User: The target is an adhesin domain-containing protein: MSDRNLEVRLDPNLREPSLVGEAELRAKGTDYYLEARYKGPKGWRGGEWHLHERPVIVTLPGGMGLQVELTAGTLVASDLPYLRAEVKAGNLLAHNLGGIDAEVKAGNLEAELRLTGGQHRVQVKAGNATLRLLPGSDYEITGDVVMGHLESSGKHRMDKTRGMPGKRESFHLLEGQGKAKLELQVKMGSLNLLT

The starting nanobody, numbered sequentially like the target, is: QVQLVESGGGLVQAGGSLRLSCAASGRTLDRYIMGWFRQAPGKEREFVAAIRWDSGSTYYADSVKGRFTISRDNAKNTVYLQMNSLKPEDTAVYYCAARIGFMPSDNESLYIYWGQGTQVTVSS

In silico complex, binder last:
Amino acid sequence: MSDRNLEVRLDPNLREPSLVGEAELRAKGTDYYLEARYKGPKGWRGGEWHLHERPVIVTLPGGMGLQVELTAGTLVASDLPYLRAEVKAGNLLAHNLGGIDAEVKAGNLEAELRLTGGQHRVQVKAGNATLRLLPGSDYEITGDVVMGHLESSGKHRMDKTRGMPGKRESFHLLEGQGKAKLELQVKMGSLNLLT
Amino acid sequence: QVQLVESGGGLVQAGGSLRLSCAASGRTLDRYIMGWFRQAPGKEREFVAAIRWDSGSTYYADSVKGRFTISRDNAKNTVYLQMNSLKPEDTAVYYCAARIGFMPSDNESLYIYWGQGTQVTVSS
């Protein structure tokens, strides 16, 4: 129902966050927390449903993490060192992230990651995930597709359980020394890895 | 801050051709997939075509394959939809849309920037 699209990006020349649109941004420690709120009449906007309006845009100074909870809509996040996010109904689109801890409950995730260390997690409960691991990444991925299909391209080997109805496909992938650890799951849907 | 402005719509007889343009401004498009969607009165908005800016790779809805061509002009930051062999069923408002990403998709929810649309009417 509520179509709230968010775009988050980094500008290392900023000294303070910049916000365009109707949302609240709160600092806590070294992280920011974003809440986007609808400010119109409850459940009604001029007698008609409107197509997607302009996204709420948040631009962060460098060195800061972000935590986002989005009930519905699409989150776009670019050039962040780290993102923690939950999208309940909708999509997460990520470009050039250094790290991620994200869940999409119903919808799709597309993430471009440069992983060089640390712990990371991606989960999609109902929908599809596509991950692209950027050159220069050094990682170990452990994951599974509980009900659905796993595809991959590039230079990895996959240990898969044979695809029977209701059976999951599991995999393990190592690049370099495995400095970053990524846990990756799609419960119902498809997973596509691009390396 | 990607701004999209469509042009080139109008009235055309069945079998004719139109070329739609979508001028983009605000950011370089090298990370973007640009798309066209359309919505006929009383119907759901549907995917028409998409082009990945960096590679030029294209993706089309089955209903327009062979008749429509999406292209882009890097110097003008402009996406085009060449529509040939138009049919009355192609009558719709056509929207240009943009998303950051690397996988072609017909899922409109992935596109977060939209133009205001341009009307195409195909008469019998």

Model: Every structure and every effect on binding here is a computational prediction, not a measurement.

User: Is the binder's double mutation R99E and L110V neutral for binding?

Model: No, it is predicted to be detrimental. In CDR3, R99 forms a salt bridge with target E110, and L110 rests against target N91 and L93. The variant has no reliable placement. Charge repulsion is a plausible cause, though the shorter valine may contribute. The starting design remains the parent.

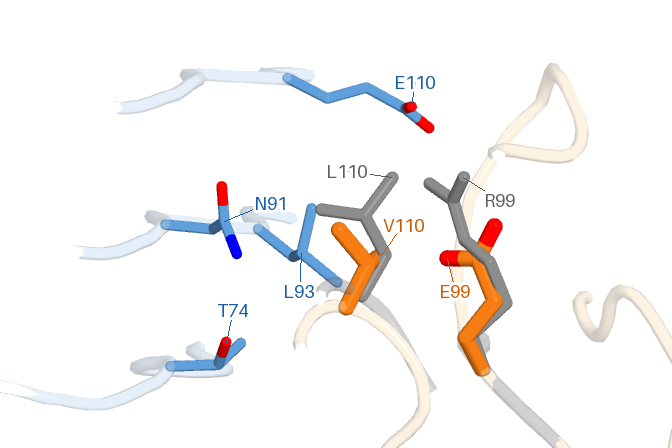
R99E and L110V overlaid on the parent's pose, with old side chains gray, new ones orange, and target T74, N91, L93 and E110 blue. Throughout, dashed lines are the polar contacts of just the one model drawn; some don't hold up in repeat predictions, and the text doesn't count them.

User: Is the target bound less tightly after D54E?

Model: No, about as tightly, by prediction. Neither acid at this CDR2 position keeps a steady target contact, although binder M103 loses its packing against target E110. The mutation is not kept.

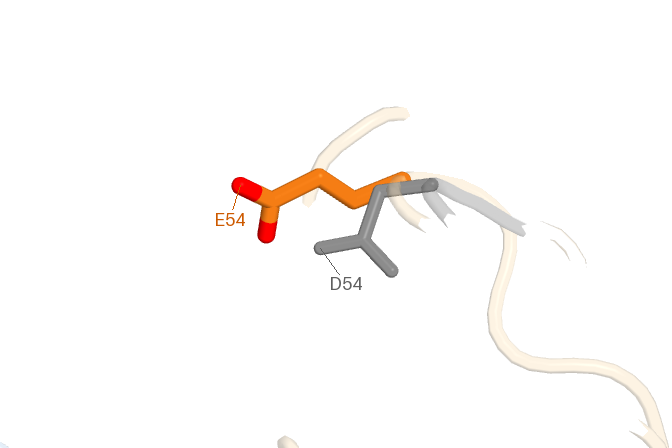
D54E, with no target residue near enough to draw.

User: What does F102Y do to the strength of the complex?

Model: It is predicted to weaken it. Binder F102 lies against target E110, A111, E112, T130, R132 and L194, with a backbone hydrogen bond to E110. Tyrosine leaves the binding mode uncertain, suggesting that the site accommodates its extra hydroxyl poorly. The parent stays.

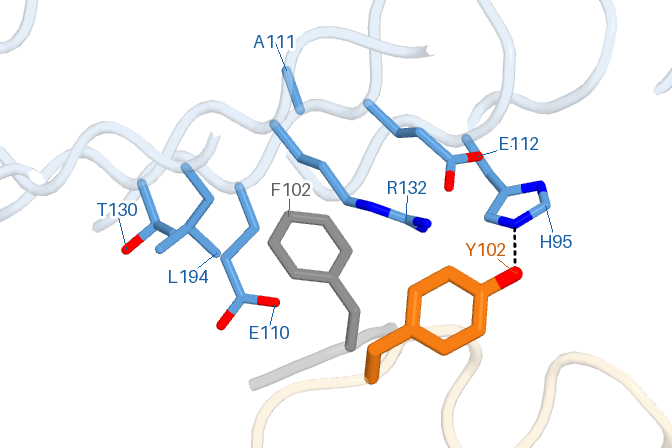
F102Y among target E110, A111, E112, T130, R132 and L194.

User: True or false: with E108R, the nanobody no longer binds as well as the parent.

Model: False; predicted binding improves, and this becomes the parent. Neither side chain at this CDR3 position touches the target consistently, so contacts do not explain why reversing the charge helps.

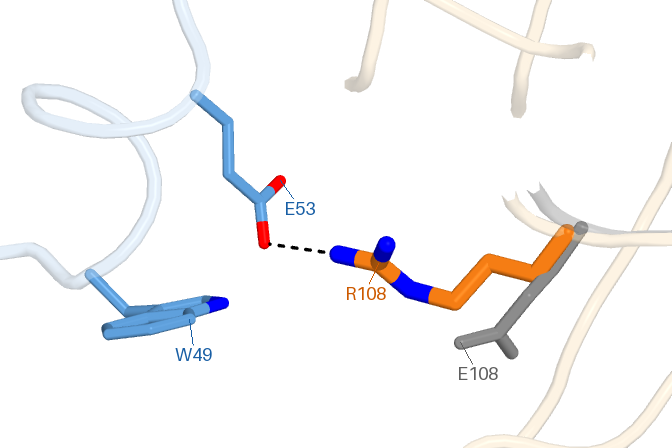
E108R with target W49 and E53.

User: Choose one label for Y113I: beneficial, detrimental or neutral.

Model: Strongly detrimental, in the prediction. At the end of CDR3, Y113 hydrogen-bonds to target E7 and lies against E7 and P55. Isoleucine has neither the hydroxyl nor the flat ring, which may be why no dependable pose emerges. Y113 stays.

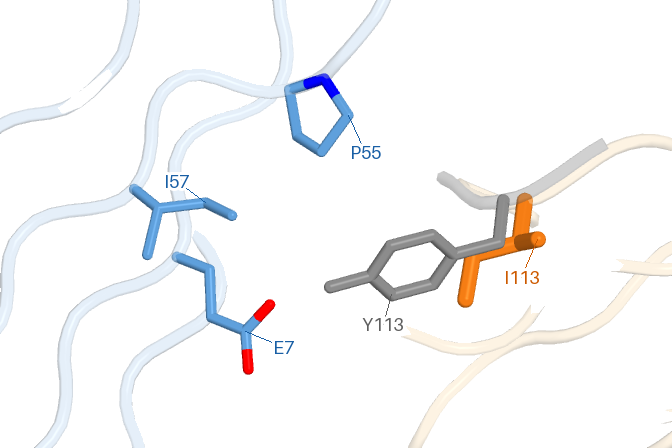
Y113I beside target E7, P55 and I57.

User: Is R99K a neutral change?

Model: No, it is predicted to be beneficial, and it is carried forward. Lysine preserves the salt bridge to target E110 and also meets target L93, as binder I100 now does. Its slimmer tip probably lets the loop settle against that leucine while still pairing with the acid.

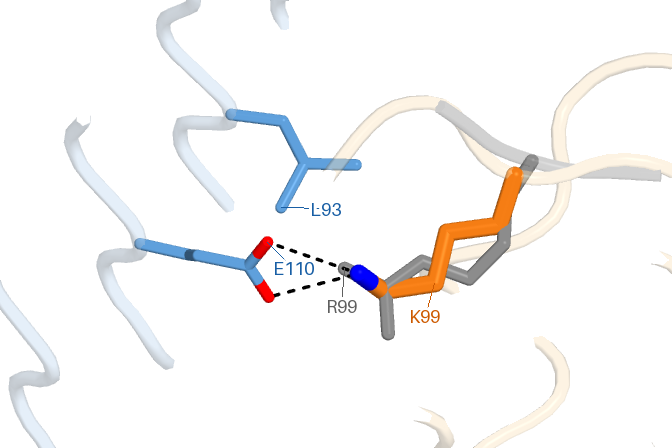
R99K with target L93 and E110.

User: On this parent, is the target held less tightly after F102Y?

Model: Yes, far less tightly, by prediction. Phenylalanine occupies the same site around target A111, T130 and L194, while the tyrosine variant again cannot be placed with confidence. The added hydroxyl seems unwelcome in both backgrounds, and F102 stays.

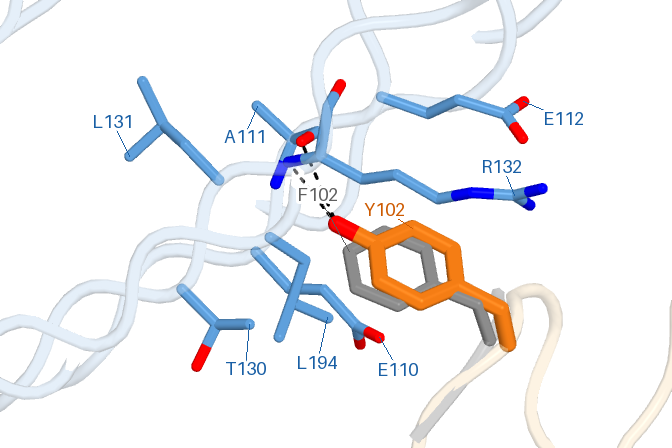
F102Y near target A111, T130, L131, R132 and L194.

User: What do R52N, D54E and I100L together do to the complex?

Model: They strengthen it in the model, and all three join the parent. In CDR2, R52 sits near the like-charged target R132, whereas N52 has no steady contact; nor does either acid at binder position 54 in this step. L100 retains isoleucine's contacts with target V76 and H95 but loses L93, and binder Y113 stops packing against target E7. Relief of repulsion may explain the gain, but this step does not isolate it.

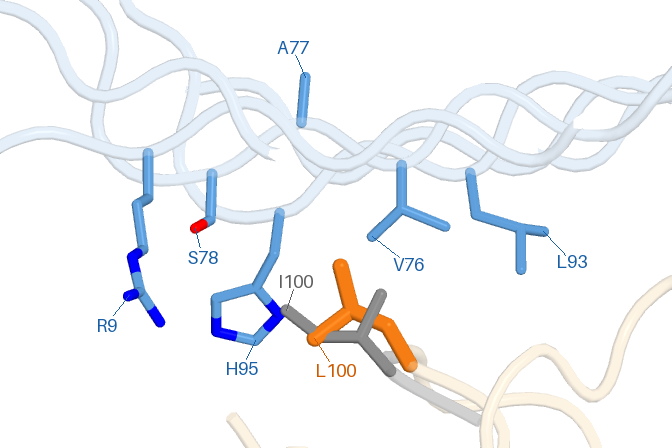
I100L with target V76, L93 and H95.

User: True or false: D30S makes the nanobody bind less well than the parent.

Model: False; it is expected to bind about as well. Neither residue at this CDR1 position engages the target steadily, and the parent is unchanged.

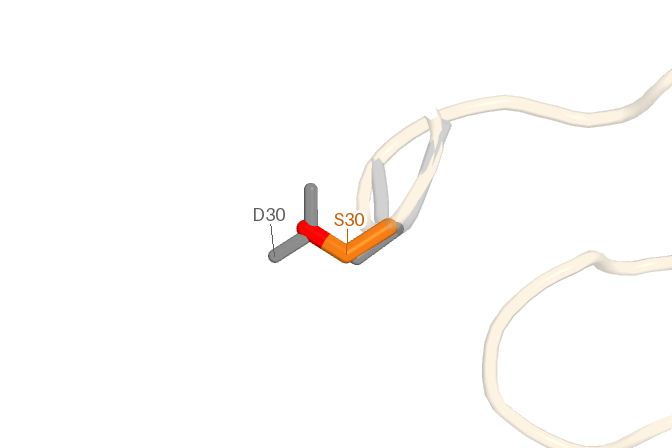
D30S, with no target residue within drawing range.

User: Which label fits L29V with R31D: beneficial, detrimental or neutral?

Model: Detrimental, as computed. In CDR1, neither L29 nor V29 has a lasting target contact, but R31 forms a salt bridge with target D79. D31 still lies against target H95 and hydrogen-bonds to it, and binder Y113 regains its packing with target E7. The salt bridge is gone, however, which is the likeliest cost. Both mutations are dropped.

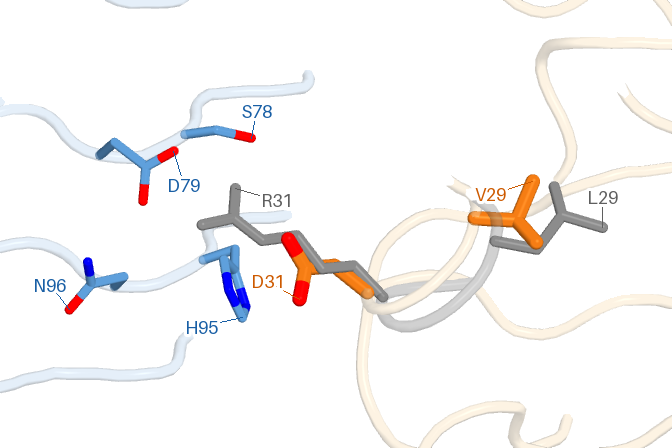
L29V and R31D with target S78, D79, H95 and N96.

User: Is the target bound less tightly after S109V and Y113M?

Model: Yes, predicted binding is much weaker. Binder S109 has a backbone hydrogen bond to target T74 and another hydrogen bond to N91; valine only grazes them. M113 merely brushes target E7, losing tyrosine's hydrogen bond and its contact with P55. Those losses probably outweigh a new contact between binder R108 and target W49. The parent stays.

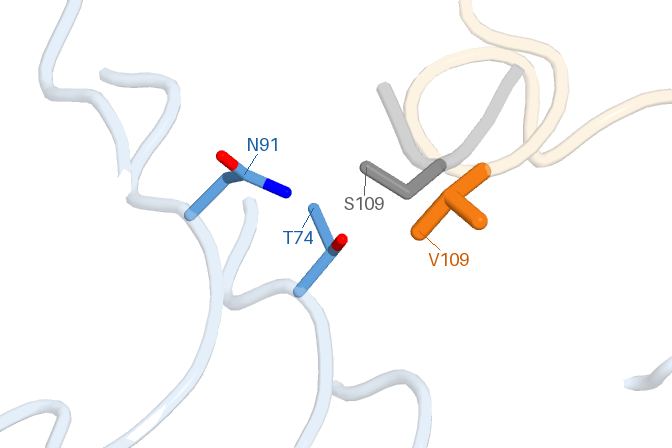
S109V beside target T74 and N91.

User: What do K99R, R108E and I112V do to the strength of the complex?

Model: They are predicted to weaken it greatly. In the parent, K99 meets target L93 and E110, R108 has no steady partner, and I112 covers target N5, P55, T74 and V76. The variant lacks a trustworthy pose and is dropped. Undoing two earlier gains could account for this, so the step says little about valine.

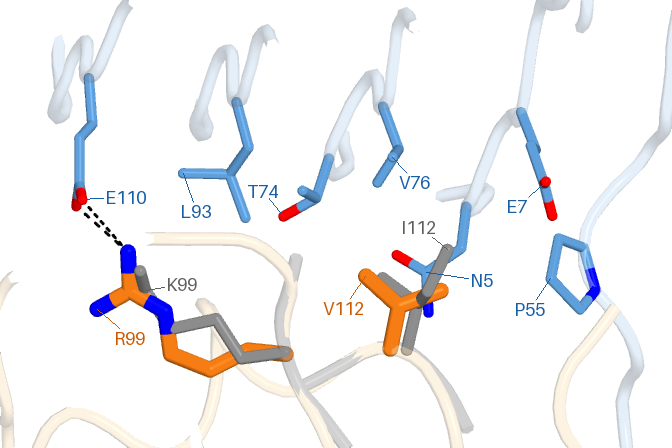
I112V and K99R with target N5, P55, T74, V76, L93 and E110.

User: True or false: with G101N, F102S and S109R, binding falls below the parent's.

Model: True, far below in the prediction, so none is kept. Binder G101 only skims target E110, F102 fills the adjoining site, and S109 bonds to target T74 and N91. No convincing pose remains. Losing the ring could be responsible, as could crowding where two small residues grow.

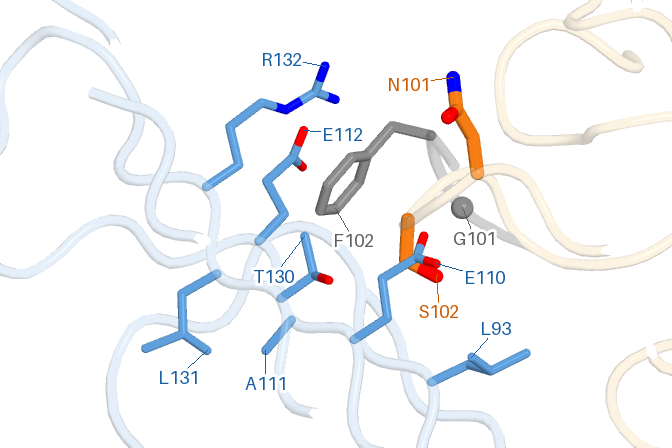
G101N and F102S overlaid on the parent's pose, near target L93, E110, T130 and R132.

User: Choose a label for P104L with I112V: beneficial, detrimental or neutral.

Model: Beneficial, by prediction, and both enter the parent. V112 reaches the same target residues as isoleucine, N5, P55, T74 and V76, while neighboring binder Y113 recovers its packing against target E7. Binder position 104 has no steady contact either way. A smaller side chain or a loop freed of proline might seat CDR3 better, but the two cannot be separated.

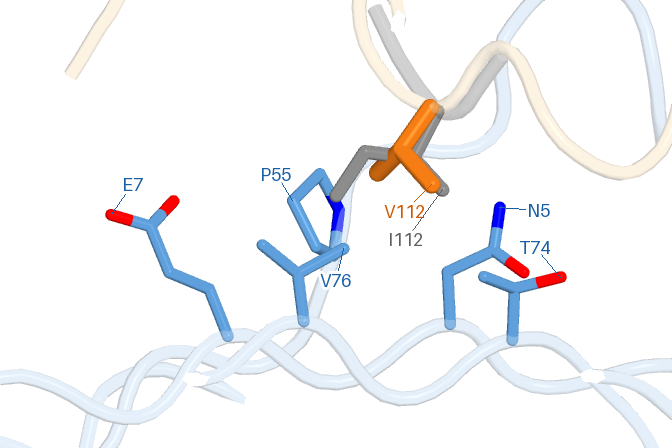
I112V among target N5, E7, P55, T74 and V76.

User: Are R31W and S109L together neutral for binding?

Model: No, they are predicted to be very detrimental. Binder R31 pairs with target D79 and hydrogen-bonds to H95, while S109 bonds to target T74 and N91. The variant's placement is uncertain, perhaps because bulky, largely nonpolar side chains suit these polar partners badly. The parent stays.

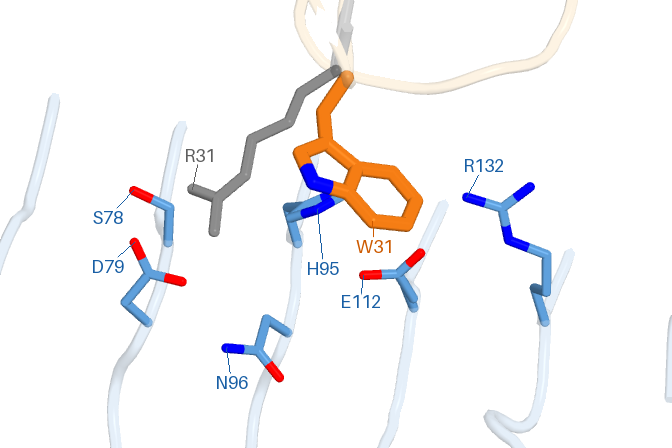
R31W overlaid on the parent's pose, near target D79, H95 and N96.

User: Is the target held less tightly after F102H, M103S and L110T?

Model: Yes, far less tightly in the model. Beside binder F102, M103 rests on target E110 and T130, with a backbone hydrogen bond to E110, and binder L110 covers target N91 and L93. All three become smaller and more polar, and no reliable pose remains, plausibly through lost hydrophobic packing. None is carried forward.

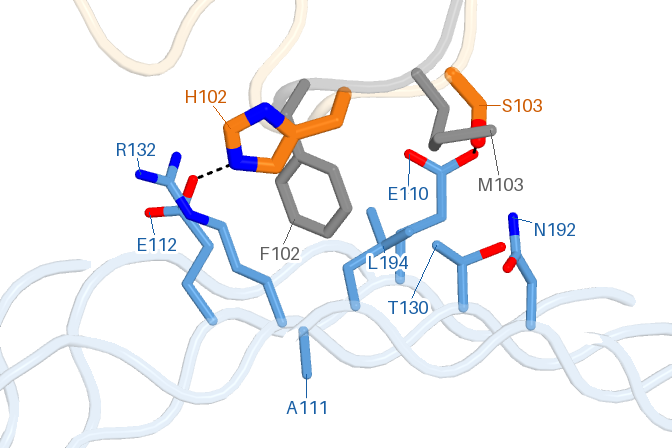
F102H and M103S with target E110, T130, R132 and L194.

User: What do R31G, M103F and L110F do to the complex?

Model: They are expected to weaken it sharply, and the parent stands. Glycine removes the side chain that pairs with target D79, while rigid rings replace the aliphatic chains against target T130 and L93. The rings may fit poorly, but without a dependable pose the cause is unresolved.

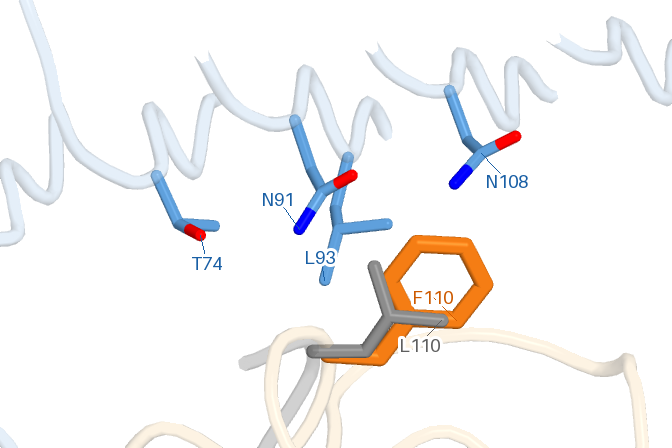
L110F near target T74, N91, L93 and N108.

User: Which design is best overall?

Model: The one carrying R52N, D54E, R99K, I100L, P104L, E108R and I112V, which is predicted to bind far better than the start: QVQLVESGGGLVQAGGSLRLSCAASGRTLDRYIMGWFRQAPGKEREFVAAINWESGSTYYADSVKGRFTISRDNAKNTVYLQMNSLKPEDTAVYYCAAKLGFMLSDNRSLYVYWGQGTQVTVSS

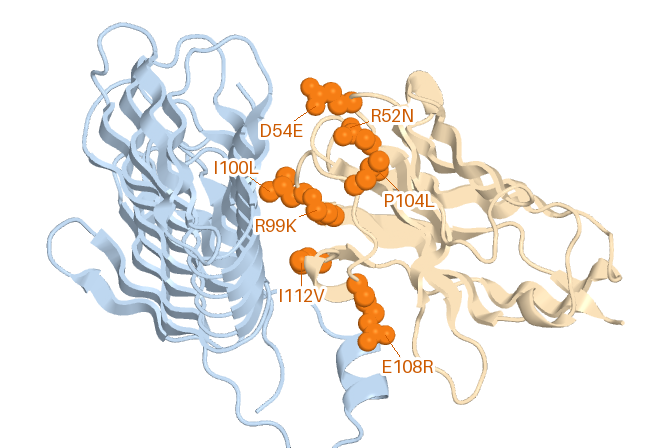
The final complex, with the target pale blue, the binder pale orange and the mutated side chains as orange spheres.

User: What does this target want from a binder?

Model: The predictions favor an interface carried by CDR3 across the target's strands. They favor phenylalanine at binder position 102, lysine at 99 against target E110 and L93, and tyrosine at 113 bonding to target E7. Evidence from combined mutations also supports a small polar residue at 109 and aliphatic side chains at 100, 103, 110 and 112.

Around that core, they favor complementary charges: binder R31 facing target D79, and no arginine at 52 beside target R132, which forms a salt bridge with binder E54 in the confidently modelled final complex. Binder R108 is preferred over glutamate, though no contact explains it.

They disfavor adding a hydroxyl to binder F102 or removing the ring of Y113. Less certainly, because these mutations come in groups, they also disfavor acids at 31 or 99 and bulk at 109.